User: The target is the molybdopterin synthase sulfur carrier subunit from a Euryarchaeota archaeon.

Target sequence: MANYVGCRGTFNCGKPPVLIVASIGEGSFPIRVNGRLAEEFGVSRLSLTVRTPATILDVLDALGTEYPESISTIGEAIPFVSGRHKNATEKLQSGQEITLLMPAAGG

Starting nanobody sequence: QVQLVESGGGLVQAGDSLRLSCAASGRTSYILTMAWFRQAPGKEREFVAAIRYLYGVTYYADSVRGRFTISKDNAKNTVNLRMNSLKSEDTAIYYCAAVTVPAGNLVSEEEEYRYWGQGTQVTVSS

This is the structural model for those sequences.
């Protein structure tokens, strides 16, 4: 099956084709948080299930849906994957843990 | 539970710049993505630009890339569209839209947006 028709690398390619099935599924991503996020969430660890392939930003949007009053705080955090600071638009591999670190301890 | 009001539309000449603003009110802390769409007379409504609130990631239609800039002001709960180098083809009603659930990479799909403003007219004359 072809994945889609008419999609180009430099253009908007946001419409999934009706008759094409890509590598779409669900993935569970562990999340660690600290500081103000942990206080606002009441936990320092959780997992979210999102549609894959997923970027860090997709998982963080889902986190914002679970904690809507914390969306601003989530946006202040710095995401780390595999011990490295990552751009939020980077794609995740299956089961990768995201660590969200607040940049200022005293808030 | 989110209300959107656009402003800043008007009549300008080709080559001019114009800035549109979209003020959000209500439960604005729930907004994850805001976008601009436009509809020219006799045409389908089309995507212009979007901003995902977490980290401010922006998206643009090819027809406006390099000329338009979307930005947000968190303190005022507003999203702005700065439109430079306007062309007669940019003449349309411009709509602000918002969504409070994840849209993923589908930010250009108008079906993903729950909340819509009433629109503001932009007219670009030769």
């Amino acid at each position: 099956m072809a994945n889609y028709v008419g999609c180009r690398g430099t253009f908007n390619c946001g419409k999934p084709p009706v008759l094409i099935v890509a590598s779409i599924g669900e993935g569970s991503f562990p999340i660690r948080v600290n500081g103000r996020l942990a206080e606002e969430f009441g936990v320092s660890r959780l997992s979210l299930t999102v549609r894959t392939p997923a970027t860090i930003l997709d998982v963080l949007d889902a986190l914002g849906t679970e904690y809507p009053e914390s969306i601003s705080t989530i946006g202040e955090a710095i995401p780390f994957v595999s011990g490295r600071h990552k751009n939020a638009t980077e794609k995740l591999q299956s089961g990768q843990e995201i660590t969200l670190l607040m940049p200022a301890a005293g808030g | 539970q989110v209300q959107l009001v656009e402003s800043g539309g008007g009549l300008v000449q080709a080559g001019d710049s114009l800035r549109l603003s979209c003020a959000a009110s209500g439960r604005t802390s729930y907004i994850l993505t805001m976008a601009w769409f436009r509809q020219a007379p006799g045409k389908e409504r089309e995507f212009v630009a979007a901003i995902r609130y977490l980290y401010g990631v922006t998206y643009y239609a090819d027809s406006v890339r390099g000329r338009f800039t979307i930005s947000k002001d968190n303190a005022k709960n507003t999203v702005n569209l700065r439109m430079n180098s306007l062309k007669s083809e940019d003449t349309a009603i411009y709509y602000c839209a918002a969504v409070t659930v994840p849209a993923g990479n589908l930010v250009s799909e108008e079906e993903e947006y729950r909340y819509w403003g009433q629109g503001t007219q932009v007219t670009v004359s030769s």

Expert: The structures here are computed and every binding outcome is inferred from them, with nothing measured.

User: What does L32I+E109D do to the binder?

Expert: With each chain numbered sequentially, binder Leu32 lies in the CDR1 loop, against target Asp61 and Ile71. Binder Glu109, in CDR3, has no stable contact. The pair is predicted to be very damaging, so the starting design remains the current lead. No reliable binding pose emerges. The swap at the contact is the likelier cause, though this variant cannot separate the two.

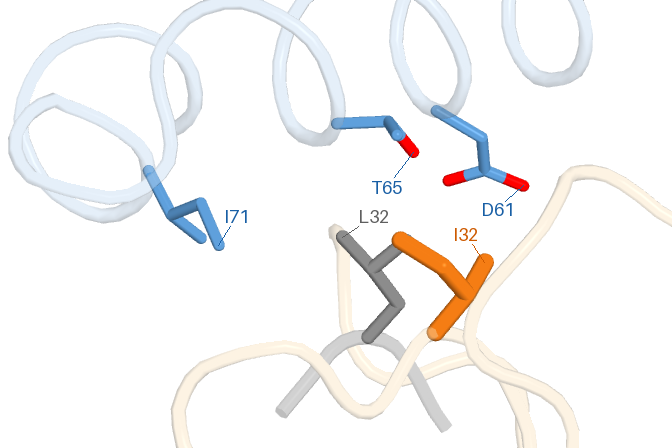
L32I beside target Asp61, Thr65 and Ile71, with the old side chain gray, the new one orange and target residues blue. These views use one predicted model apiece and draw its polar contacts as dashes; the text goes by what most predictions agree on, which may be fewer bonds.

User: How about T100L?

Expert: Binder Thr100, in CDR3, only grazes target Thr65. Leucine here is expected to reduce affinity sharply, and the binder can no longer be placed with confidence. So faint a contact does not explain the loss; threonine may instead help shape the loop.

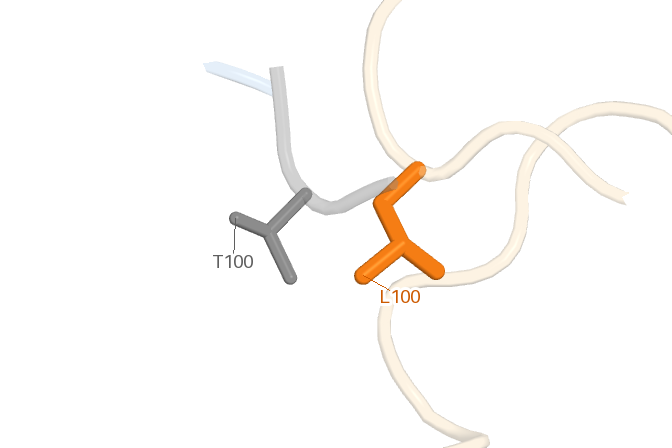
T100L, with no target residue near enough to draw.

User: What happens with N105Q+L106R?

Expert: Both sit in the binder's CDR3, where Asn105 has no consistent partner and Leu106 brushes target Arg51. The swaps are predicted to be tolerated, with no real gain, and are not kept. Binder Gln105 skims target Pro53, Ala54, Thr55 and Asp58, while binder Arg106 rests against target Arg51, bringing like charges together. Elsewhere, binder Tyr55 loses its contact with target Pro79. The added contact may roughly offset these costs.

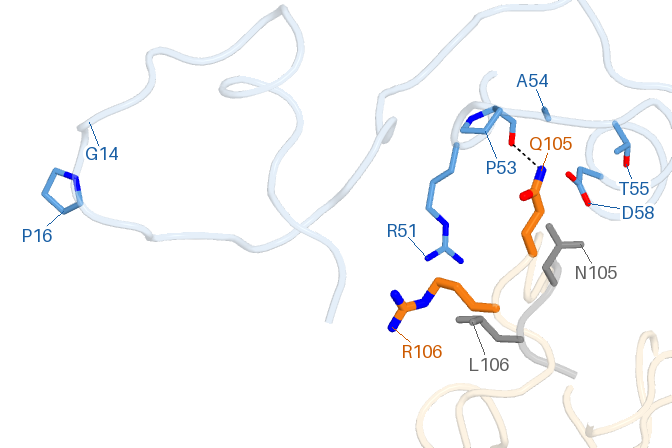
N105Q+L106R with nearby target residues, including Arg51, Pro53, Thr55 and Asp58.

User: And E109Q?

Expert: Binder Glu109 has no lasting hold on the target. Replacing it is expected to leave affinity about the same, and the current lead stands. Glutamine finds no regular partner either, which suggests that the negative charge matters little here.

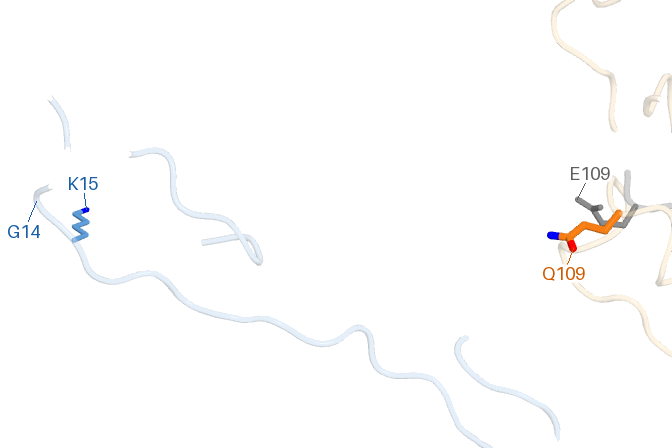
E109Q near target Gly14 and Lys15.

User: How does R52Y+L54T fare?

Expert: In CDR2, binder Arg52 lies against target Leu57 and forms salt bridges with Asp58 and Asp61 on the same helix. Binder Leu54 nestles among target Leu60, Ile71 and Ile74. This variant is predicted to be severely damaging and yields no trustworthy pose. Tyrosine lacks the charge to pair with the acids, and threonine is small and polar for a hydrophobic patch, so either swap could be responsible.

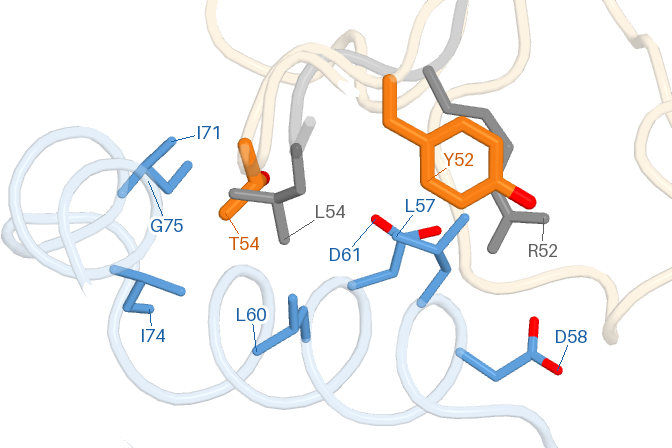
R52Y+L54T among target Leu57, Asp58, Leu60, Asp61, Ile71 and Ile74.

User: What about Y55G?

Expert: Binder Tyr55, also in CDR2, contacts target Leu60, Gly75, Pro79 and Ala88 and hydrogen-bonds to the backbone of target Ala77. Glycine is expected to reduce affinity greatly. The complex has no convincing arrangement, probably because removing the side chain takes away both a broad packing surface and a polar anchor.

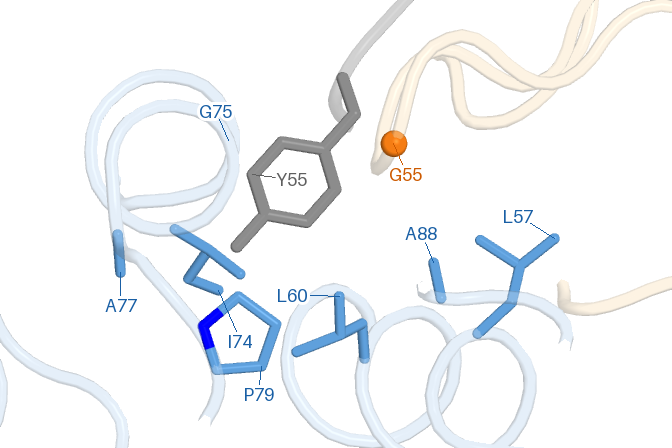
Y55G with target Leu60, Gly75, Ala77, Pro79 and Ala88 around it.

User: What comes of V101T+A103I?

Expert: In the binder's CDR3, Val101 just reaches target Thr65, and Ala103 makes no persistent contact. Together the swaps are predicted to be advantageous, and this variant becomes the current lead. Binder Thr101 keeps the same light touch and Ile103 gains no firm partner, so the contacts do not account for the improvement. An effect on loop shape is possible, but neither swap can be credited alone.

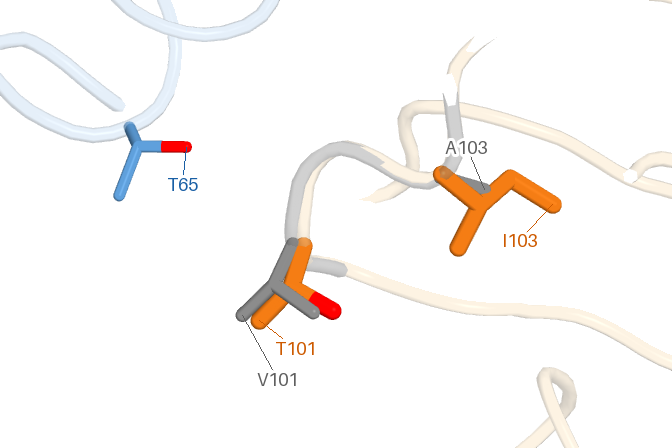
V101T+A103I near target Thr65.

User: Starting from that design, what does Y30T+L54A do?

Expert: Binder Tyr30, in CDR1, leans on target Pro68, and binder Leu54 covers target Leu60, Ile71 and Ile74. The combination is expected to reduce affinity steeply and is dropped. Its placement on the target is uncertain. Both swaps shrink side chains that cover nonpolar surface, a plausible cost, although their shares are unknown.

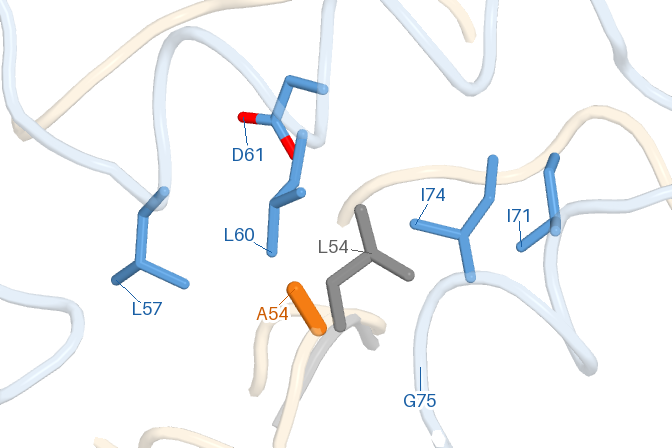
The L54A swap facing target Leu57, Leu60, Ile71 and Ile74.

User: And R52F?

Expert: Binder Arg52 pairs with target Asp58 and Asp61 while touching target Leu57. Phenylalanine is predicted to be highly damaging, leaving no dependable pose. A ring could in principle lie against the leucine, but it cannot form salt bridges. As a lone swap, this points to charge pairing as an important part of arginine's role.

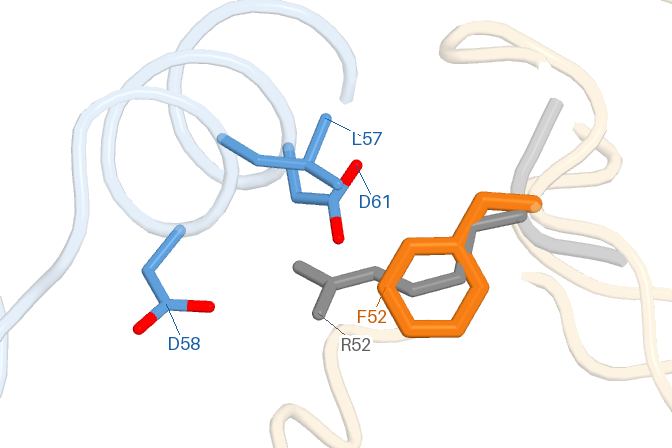
R52F laid onto the earlier design's pose, beside target Leu57, Asp58 and Asp61.

User: What does L32I do by itself?

Expert: Binder Leu32 spans target Asp61 and Ile71. The swap is expected to reduce affinity, so leucine stays. Isoleucine still meets target Asp61 but loses Ile71, perhaps because branching nearer the backbone puts its bulk in a different place. The setback is milder than with L32I+E109D, though that variant also has a different parent design.

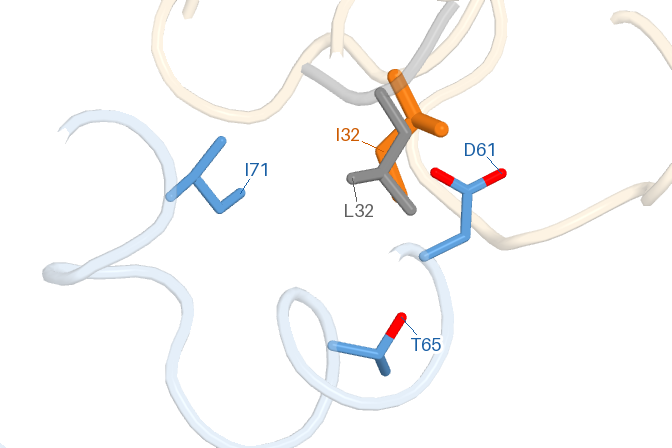
L32I next to target Asp61, Thr65 and Ile71.

User: How does Y55N turn out?

Expert: The ring of binder Tyr55 sits among target Leu60, Gly75, Pro79 and Ala88, with a hydrogen bond to target Ala77. Asparagine is predicted to be very damaging, and no credible complex results. It can form hydrogen bonds, but is probably too short to reach the same backbone and too polar to replace the ring.

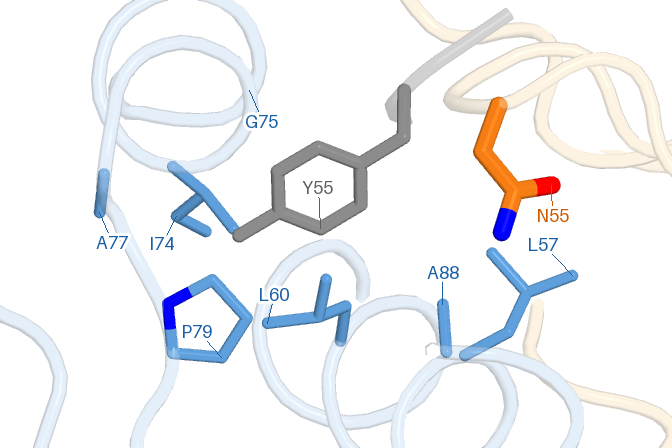
Y55N amid target Leu60, Gly75, Ala77, Pro79 and Ala88.

User: And Y55K at the same position?

Expert: This again replaces the binder tyrosine that covers the surface around target Leu60 and Pro79 and bonds to target Ala77. Lysine is expected to reduce affinity drastically, with no well-defined pose. Length alone seems insufficient, since a flexible, charged chain is a poor substitute for a flat ring on a largely nonpolar surface.

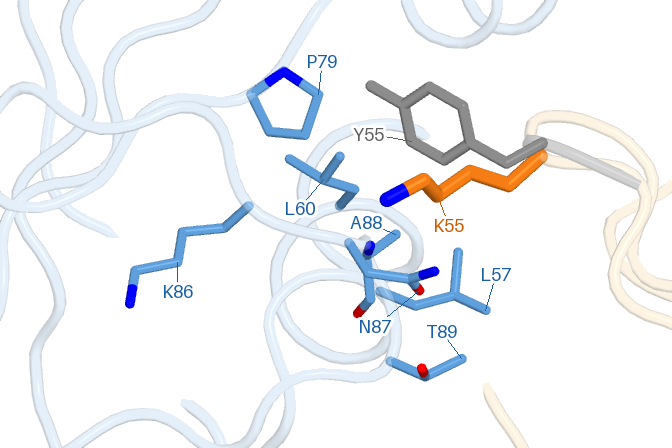
Y55K superimposed on the earlier design's pose, near target Leu60, Pro79, Lys86, Asn87 and Ala88.

User: What is the effect of V57G?

Expert: Binder Val57, in CDR2, rests on target Leu57 and Thr89. Cutting it back to glycine is predicted to be strongly damaging, and the binding geometry becomes unclear. Lost packing may be the cause, or glycine may loosen the loop that also carries binder Arg52, Leu54 and Tyr55.

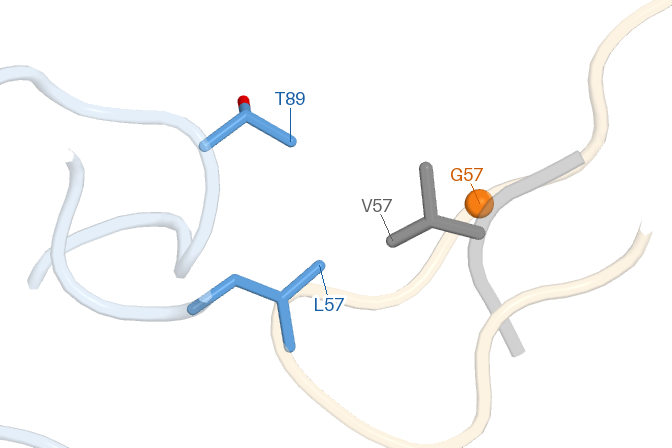
V57G overlaid on the earlier design's pose, with target Leu57 and Thr89.

User: What about Y55F+T101N?

Expert: Binder Tyr55 has its ring contacts and its bond to the target Ala77 backbone, while binder Thr101 lightly meets target Thr65. The pair is expected to reduce affinity and is not carried forward. Binder Phe55 retains target Leu60, Gly75 and Ala88 but loses Pro79 and the hydrogen bond; binder Asn101 still grazes target Thr65. The missing hydroxyl is a likely cause, though T101N may contribute. Keeping the ring may explain why the loss is smaller than with glycine, asparagine or lysine at position 55.

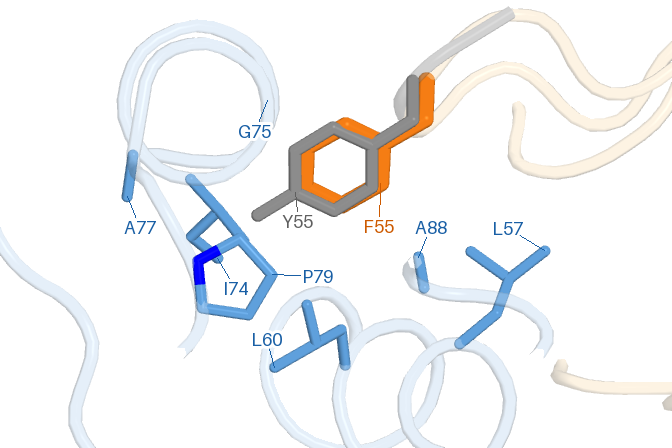
The Y55F swap beside target Leu60, Gly75, Ala77, Pro79 and Ala88.

User: How does L54I compare with the current lead?

Expert: Binder Leu54 occupies the helical patch formed by target Leu60, Ile71 and Ile74. Isoleucine is expected to enhance affinity, and it joins V101T+A103I in the current lead. It preserves those contacts and adds target Leu57. Since size and hydrophobicity hardly change, the gain probably comes from shape. The same exchange is unfavorable at binder position 32, so the value of branching appears to depend on the site.

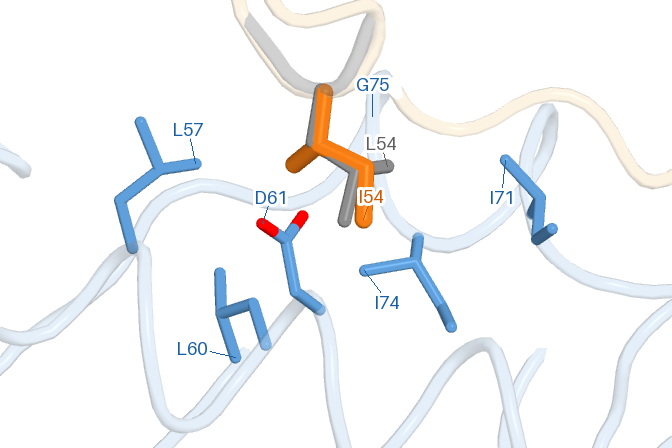
L54I against target Leu57, Leu60, Ile71 and Ile74.

User: What happens with R52S?

Expert: Binder Arg52 still lies along target Leu57 and forms salt bridges with target Asp58 and Asp61. Serine is predicted to be severely damaging and gives no reliable pose. A short, neutral polar group apparently cannot replace arginine's reach and charge, in line with the aromatic swaps here.

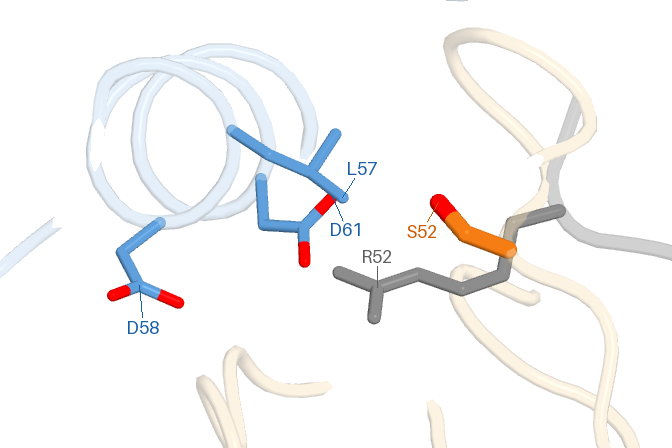
R52S opposite target Leu57, Asp58 and Asp61.

User: And S108P?

Expert: Binder Ser108, in CDR3, has no regular contact with the target. Proline is expected to reduce affinity greatly, so the current lead is unchanged. The binder's position becomes doubtful, which direct contacts do not explain. Proline restricts the backbone and removes an amide hydrogen, so it may distort the loop.

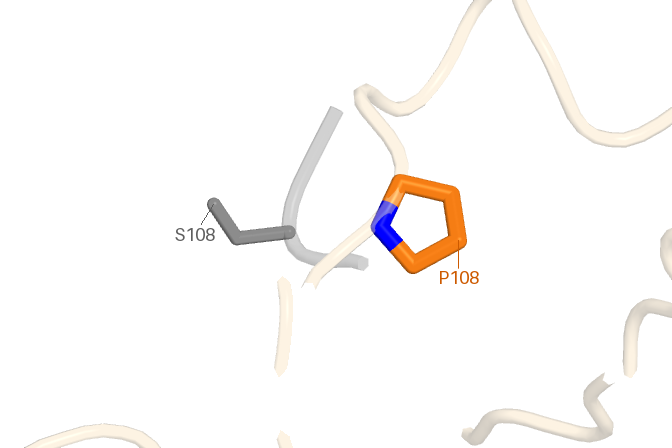
S108P placed on the earlier design's pose, with no target residue close enough to show.

User: Which design comes out best overall, and what does this target want from a binder?

Expert: The best carries L54I+V101T+A103I, a combination expected to enhance affinity greatly over the start, although its modelled interface is only moderately confident.

Final sequence: QVQLVESGGGLVQAGDSLRLSCAASGRTSYILTMAWFRQAPGKEREFVAAIRYIYGVTYYADSVRGRFTISKDNAKNTVNLRMNSLKSEDTAIYYCAAVTTPIGNLVSEEEEYRYWGQGTQVTVSS

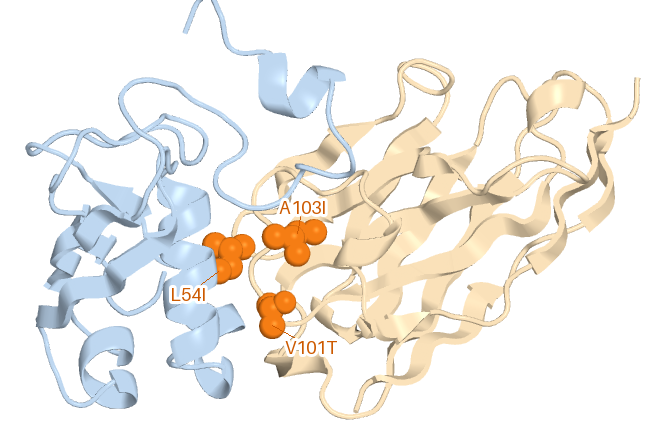
The whole final complex, with the target pale blue, the binder pale orange and the side chains changed by L54I+V101T+A103I as orange spheres.

The predictions favor an interface centered on the binder's CDR2. Position 52 calls for arginine, long and positively charged, to pair with target Asp58 and Asp61. Position 54 suits a branched hydrophobic side chain, with isoleucine preferred to leucine against target Leu57, Leu60, Ile71 and Ile74. Position 55 favors tyrosine, which covers target Leu60, Gly75, Ala77, Pro79 and Ala88 and bonds to the Ala77 backbone. Binder Val57 supplies compact nonpolar packing against target Leu57 and Thr89.

Around that core, binder Leu32 reaches target Asp61 and Ile71, and binder Tyr30 lies on target Pro68. Binder Pro102 meets target Asp61 and Thr65 in the final design, though no variant isolates its contribution or that of Tyr30. In the binder's CDR3, Thr101 and Ile103 are favored as a pair, while N105Q+L106R and E109Q make little difference.

The predictions argue against neutral replacements for binder Arg52, removing the ring of Tyr55, shrinking the hydrophobic contacts and putting isoleucine at position 32. They also disfavor leucine at 100 and proline at 108, so a binder residue with little or no target contact is not necessarily free to change.